Variants of a minibinder against an Lrp/AsnC family regulator

The target is an Lrp/AsnC family transcriptional regulator from Actinomycetota.

Target sequence: MDAFVYLRVAPGKIEDVVIALRGRHGIRHAVAVVGPWDVMVAVEAADFGSIARTVLRHIQATEGVQHTYTAPVLPLSTLGIYAGGPGMPPMPMHRPGHACYVHISAAAEAGSVAGIVQALGAMDEVAGVAVVAGEHDVIAEIPLTWEESAPVILDKIHTIPGVSATTTLVAVPEFGEDSDGDADPFGTWS

Starting binder sequence: PTLAERLEQIRLDALEFIKEVQGDVDVKAEIKGVEPDNLDPDILIVSLELEINGIVHDFRIPIPAQ

This is the structural model for those sequences.
Amino acid sequence: MDAFVYLRVAPGKIEDVVIALRGRHGIRHAVAVVGPWDVMVAVEAADFGSIARTVLRHIQATEGVQHTYTAPVLPLSTLGIYAGGPGMPPMPMHRPGHACYVHISAAAEAGSVAGIVQALGAMDEVAGVAVVAGEHDVIAEIPLTWEESAPVILDKIHTIPGVSATTTLVAVPEFGEDSDGDADPFGTWS
Amino acid sequence: PTLAERLEQIRLDALEFIKEVQGDVDVKAEIKGVEPDNLDPDILIVSLELEINGIVHDFRIPIPAQ
């Protein structure tokens, strides 16, 4: 079972929170984002109780976390979509680097979410899709900067029948070992 | 069981679960609402708020409508 967990984090604590969560059991990935939330976390566990245990044991205990919001992923079979095709995009947040996580609200008409998911699956710019039981219905991953993603969102995603609104979380590029060329008196010697 | 009884049981189960995970802590649990899932009419989405030591945790919980 998968879920996305959104965090509000105290100013100056975002990098520390992301680092603390990476590598924890049940946390598939964590990334700093720009938008109404500060950190987006992908959680994987056997069931919802195990998702909640991860949130309460590991995420809640991390210094600087001020608010958590957990939205479980719904299986594609819930949509009546035959998910047997190899063309369906994978779960979002499986890769590092630039990304925009477009959170899509669907119109209330029956079949709107299914139509959105199918349209997203046909787009080369979309590297991940999930349906969630959250404030929004669908998450689309665009592995591009926000400047490159904005035309895709406005000209392609917003034109999909059934899309009523979007909110985008923009991944902050990762720092870490890739910037280790300079000595840090408290960091690393090797 | 009625919907109200099912919601109360979810709230009580959450309190017991927090006791398992963190022991005796100050916790408040509140059902903020329930709505049908827009995609599956057999699913209800329960909004549960937990406040643990002043930190708010919101959970969206899918349950069978029956």

All structures and binding effects described here are computed, and none has been measured.

The first design puts valine in place of Ile45, phenylalanine in place of Arg60 and phenylalanine in place of Ile61. In the starting binder, the initial baseline, Ile45 touches target Ala133 and Ile61 touches target Phe48, while Arg60 lies against target Tyr69 and hydrogen-bonds to the backbone of target Ala133 and Gly134. The design scores below the baseline. Phe60 loses those hydrogen bonds and binder Pro62 leaves target Pro72, but no single mutation can be blamed.

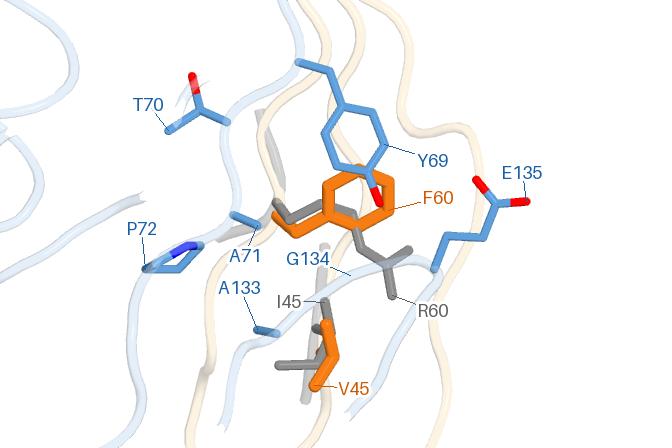
Phenylalanine in place of Arg60 and valine in place of Ile45, with old side chains gray, new ones orange and target residues, including Tyr69 and Ala133, blue. Dashes in these pictures mark polar contacts in a single prediction; only those that persist from model to model count as bonds in the text.

Tyrosine in place of Arg60 changes only the side chain that reaches target Ala133 and Gly134. Predicted affinity is lower. The complex cannot be modelled reliably, so the value of arginine's hydrogen bonds remains an inference.

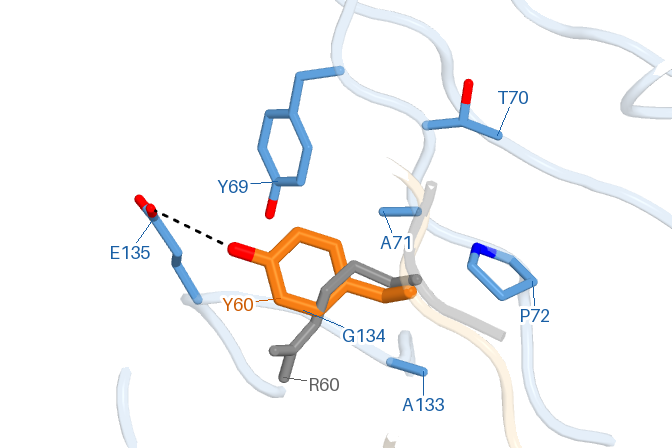
Tyrosine in place of Arg60, with target Tyr69, Ala133 and Gly134.

Leucine in place of Ile52 alters a strand residue that grazes target Leu56 and Gln60. This design comes out ahead in the prediction and becomes the baseline. Leu52 makes the same light contacts, and binder Arg60 loses its hydrogen bond to target Ala133, so the contacts do not explain the gain.

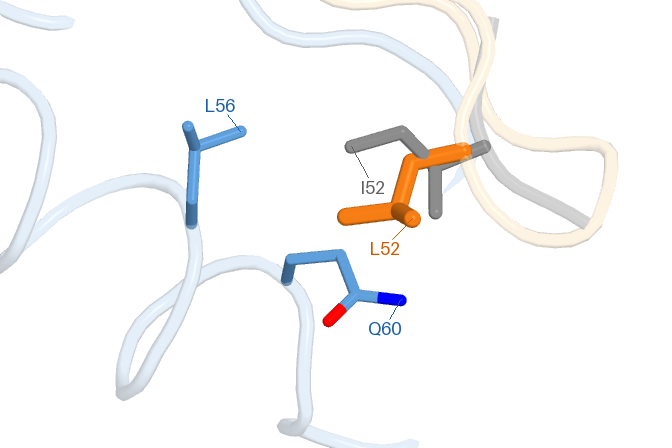
Leucine in place of Ile52, with target Leu56 and Gln60.

On the same strand, glutamine in place of Leu50 changes a side chain resting on target Leu56. The variant is predicted to bind worse. Gln50 hardly reaches that leucine, and its polar amide is probably a poor partner for a hydrocarbon surface.

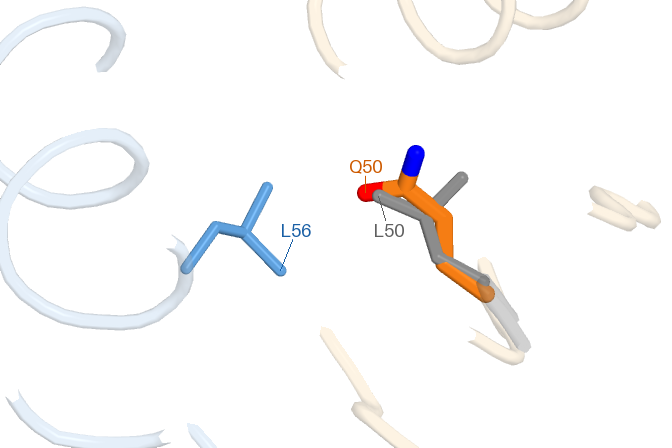
Glutamine in place of Leu50, with target Leu56.

Asparagine in place of Asp40 removes the charge from a loop residue touching target Thr78. The design scores about level with the baseline and is not kept. The contact fades with Asn40, which suggests that it contributes little.

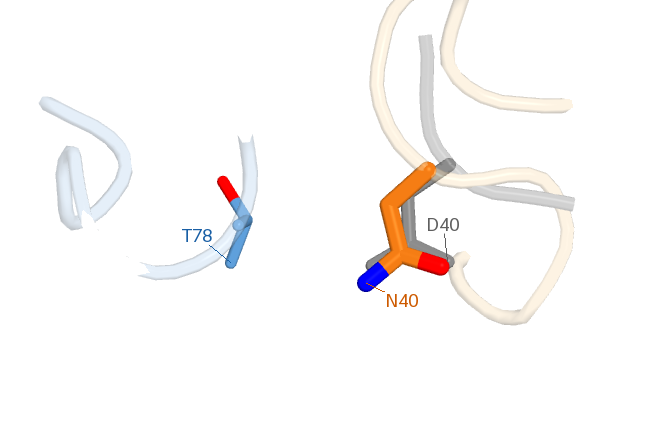
Asparagine in place of Asp40, with target Thr78.

Serine in place of His57 shortens a strand residue that contacts target Leu56, Gln60 and Thr68 and hydrogen-bonds to the last of these. The design comes out behind in the prediction. Ser57 retains only the hydrogen bond, so the packing of the histidine ring appears to matter.

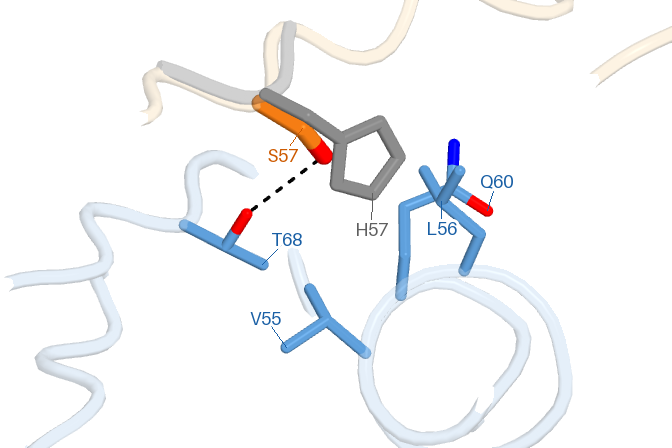
Serine in place of His57, with target Leu56, Gln60 and Thr68.

The next design combines asparagine in place of His57, glutamine in place of Phe59 and valine in place of Pro62. His57 has the contacts just described, Phe59 sits among target Phe48, Ala52, Val55, Leu56 and Thr70, and Pro62 meets target Pro72. Predicted affinity is lower. The binder docks differently, with Asn57 against target Leu74 and Pro75, Gln59 hydrogen-bonded to the backbone of target Val73, and Val62 grazing target Ala46. Loss of the aromatic anchor may drive the shift, although the mutations' effects cannot be separated.

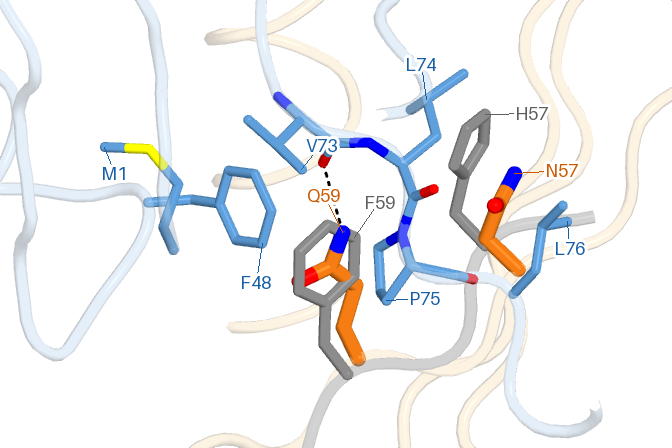
Glutamine in place of Phe59 and asparagine in place of His57, with the old binder overlaid on the new pose near target Phe48, Val73, Leu74 and Pro75.

Leucine in place of Phe59 changes only the residue in the largely hydrophobic patch around target Phe48 and Leu56. This design scores far below the baseline. No dependable binding geometry emerges, but hydrophobicity alone seems insufficient, and the patch probably needs the ring's size and shape.

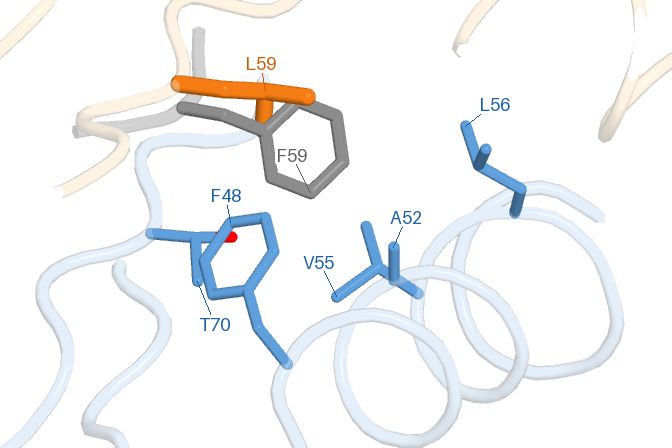
Leucine in place of Phe59, overlaid on the earlier pose with target Phe48, Ala52, Val55, Leu56 and Thr70.

Isoleucine in place of Val56 enlarges a residue that touches target His67 and pairs through its backbone with target Thr68. The variant is predicted to bind better and becomes the baseline. Ile56 adds a backbone hydrogen bond with target Gln66, while binder Asn38 and Arg60 gain bonds to the backbone of target Ala106 and Ala133, respectively. Isoleucine retains the beta branching that suits a strand, and its extra bulk may seat that strand better.

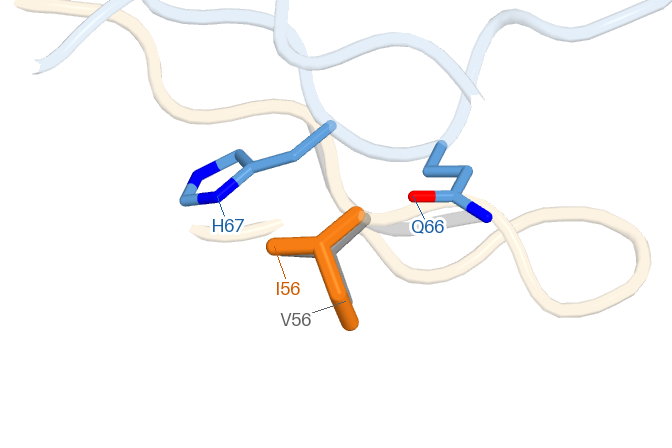
Isoleucine in place of Val56, with target Gln66 and His67.

Threonine in place of Asp40 alters a residue that now only brushes target Thr78. Predicted affinity is essentially unchanged, and the baseline stays. Thr40 has no persistent target contact and binder Arg60 loses its bond to target Ala133, so neither interaction seems decisive.

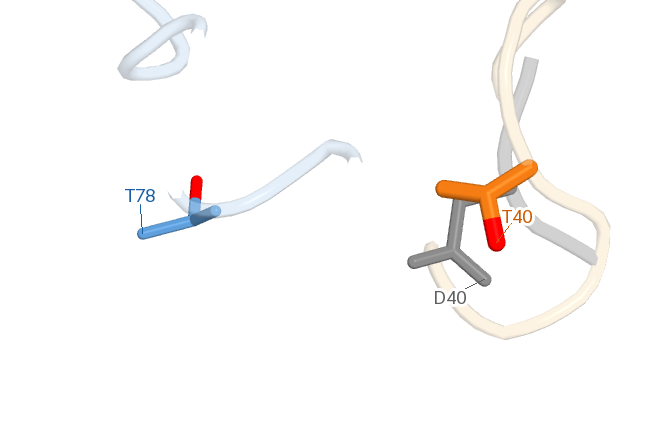
Threonine in place of Asp40, with target Thr78.

In the binder's helix, leucine in place of Gln22 replaces an amide that hydrogen-bonds to the backbone of target Leu56. The design scores below the baseline. Leu22 cannot form that bond and only skims target Leu56 and Gln60, a likely cause of the decline. Binder Asn38, Leu50 and Ile55 also lose contacts.

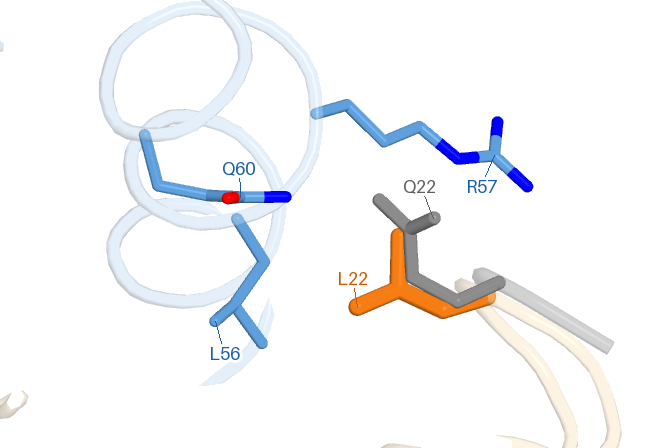
Leucine in place of Gln22, with target Leu56, Arg57 and Gln60.

Serine in place of Asn38 shortens the loop residue bonded to the backbone of target Ala106. This variant is predicted to bind worse. Ser38 hydrogen-bonds to target Asp137 instead, which may hold the loop less favorably.

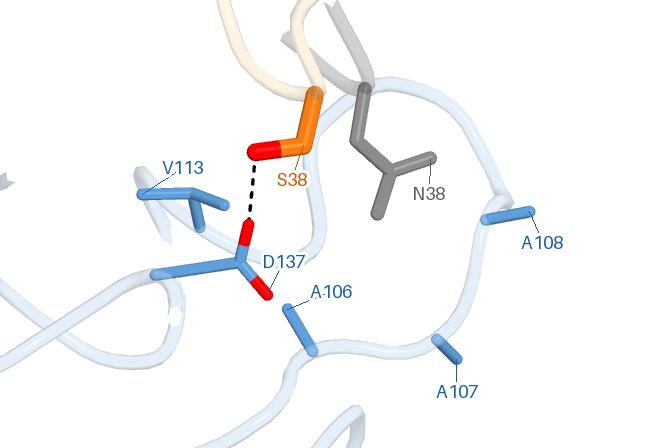
Serine in place of Asn38, with target Ala106 and Asp137.

Serine in place of Asp58 changes a residue that hydrogen-bonds to target His67, touches target Tyr69 and pairs with the backbone of target Thr68 and Thr70. The prediction is about even, and the mutation is not carried forward. Ser58 preserves all these interactions, so the negative charge appears dispensable.

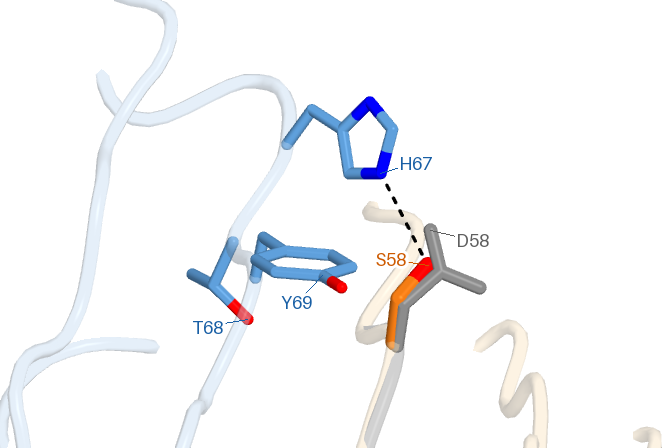
Serine in place of Asp58, with target His67, Thr68 and Tyr69.

Tyrosine in place of Leu39 puts a ring at a loop position touching target Leu79 and Val113. The design scores above the baseline and replaces it. Tyr39 additionally reaches target Leu74 and Val131, and hydrogen-bonds to target Thr78 and the backbone of target Pro75. The ring probably fills this hydrophobic site more fully while the hydroxyl finds polar partners.

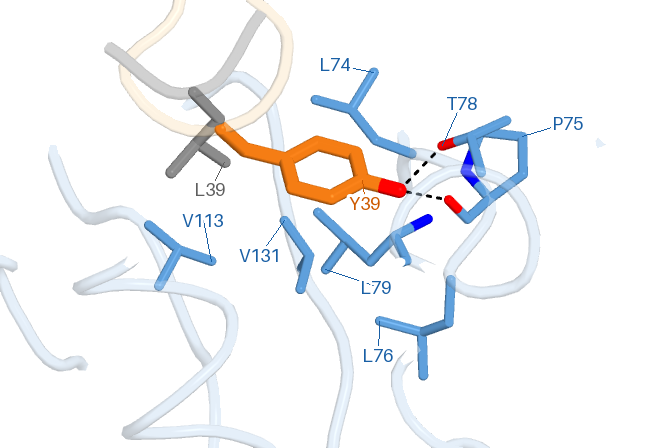
Tyrosine in place of Leu39, with target Leu74, Pro75, Thr78, Leu79, Val113 and Val131.

Another design carries leucine in place of Phe17, valine in place of Asp37 and glutamine in place of Asn53. Phe17 lies against target Ala52, Arg53 and Leu56, while Asp37 grazes target Leu74 and Asn53 grazes target Gln60. Predicted affinity is higher, and all three mutations enter the baseline. Leu17 and Gln53 keep the earlier contacts, Val37 settles against target Leu74, and binder Pro62 gains target Phe48, although binder Asn38 loses its hydrogen bonds. Exchanging a charge for a nonpolar group beside target Leu74 may help, but that mutation is not tested alone.

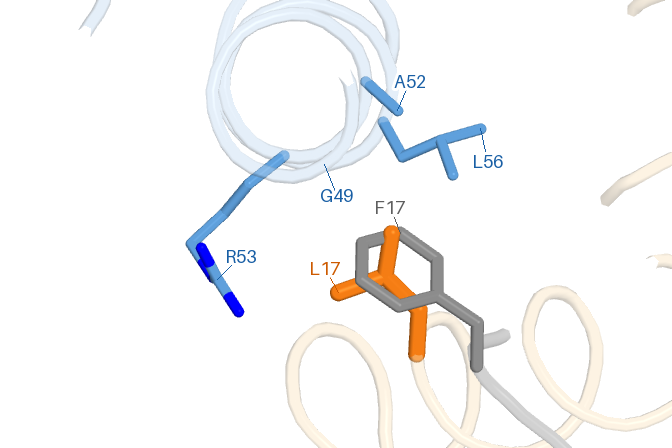
Leucine in place of Phe17, with target Ala52, Arg53 and Leu56.

Isoleucine in place of Leu52 restores the starting residue at a position that now contacts target Gln60 and bonds to it through the binder backbone. The design comes out behind in the prediction. Ile52 keeps both interactions, but binder Ile55 loses contact with target Val65. Leucine's shape may position the neighboring residues better, consistent with the earlier comparison of these isomers.

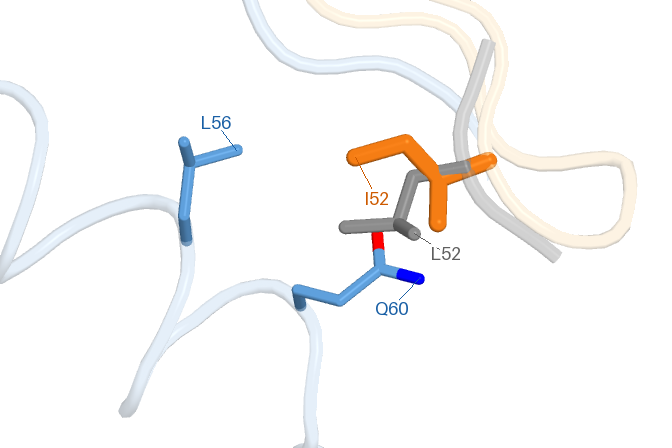
Isoleucine in place of Leu52, with target Leu56 and Gln60.

Asparagine in place of Leu52 sets a polar side chain of similar shape beside target Gln60. It scores below the baseline. Asn52 loses the backbone hydrogen bond and most of the contact, and binder Ile55 again leaves target Val65. Nonpolar character therefore seems to matter along with shape.

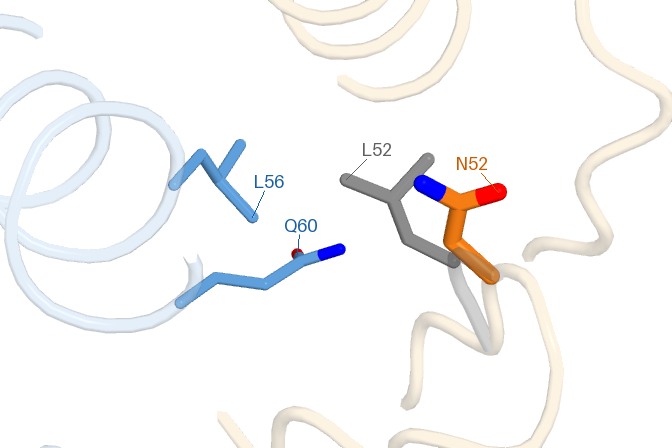
Asparagine in place of Leu52, with target Leu56 and Gln60.

The best design overall differs from the start by Leu17, Val37, Tyr39, Leu52, Gln53 and Ile56, and is predicted to bind far better than the starting binder.

Final binder sequence: PTLAERLEQIRLDALELIKEVQGDVDVKAEIKGVEPVNYDPDILIVSLELELQGIIHDFRIPIPAQ

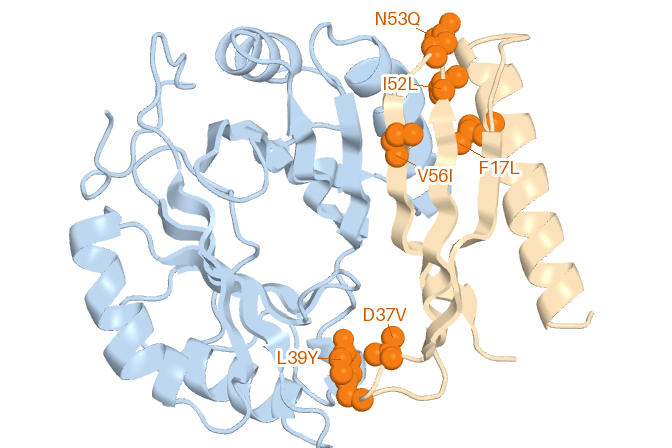
The final complex, with the target pale blue, the binder pale orange and side chains that differ from the start as orange spheres.

The predictions favor a binder strand, at positions 56 to 60, that pairs with the backbone of target Gln66, Thr68 and Thr70. Along it, they favor isoleucine at 56, histidine at 57, a small hydrogen-bonding residue at 58, arginine at 60 and especially phenylalanine at 59, facing the patch around target Phe48 and Leu56. Around the target helix, they favor binder Gln22 for its hydrogen bond and binder Leu50 and Leu52 for packing, with a hydrophobic residue at 17. In the binder loop, they prefer tyrosine at 39, asparagine over serine at 38 and possibly valine at 37, while position 40 tolerates the substitutions tried. They disfavor smaller side chains at binder positions 57 and 59, aromatic rings at 60, polar amides at 50 and 52, isoleucine at 52 and leucine at 22.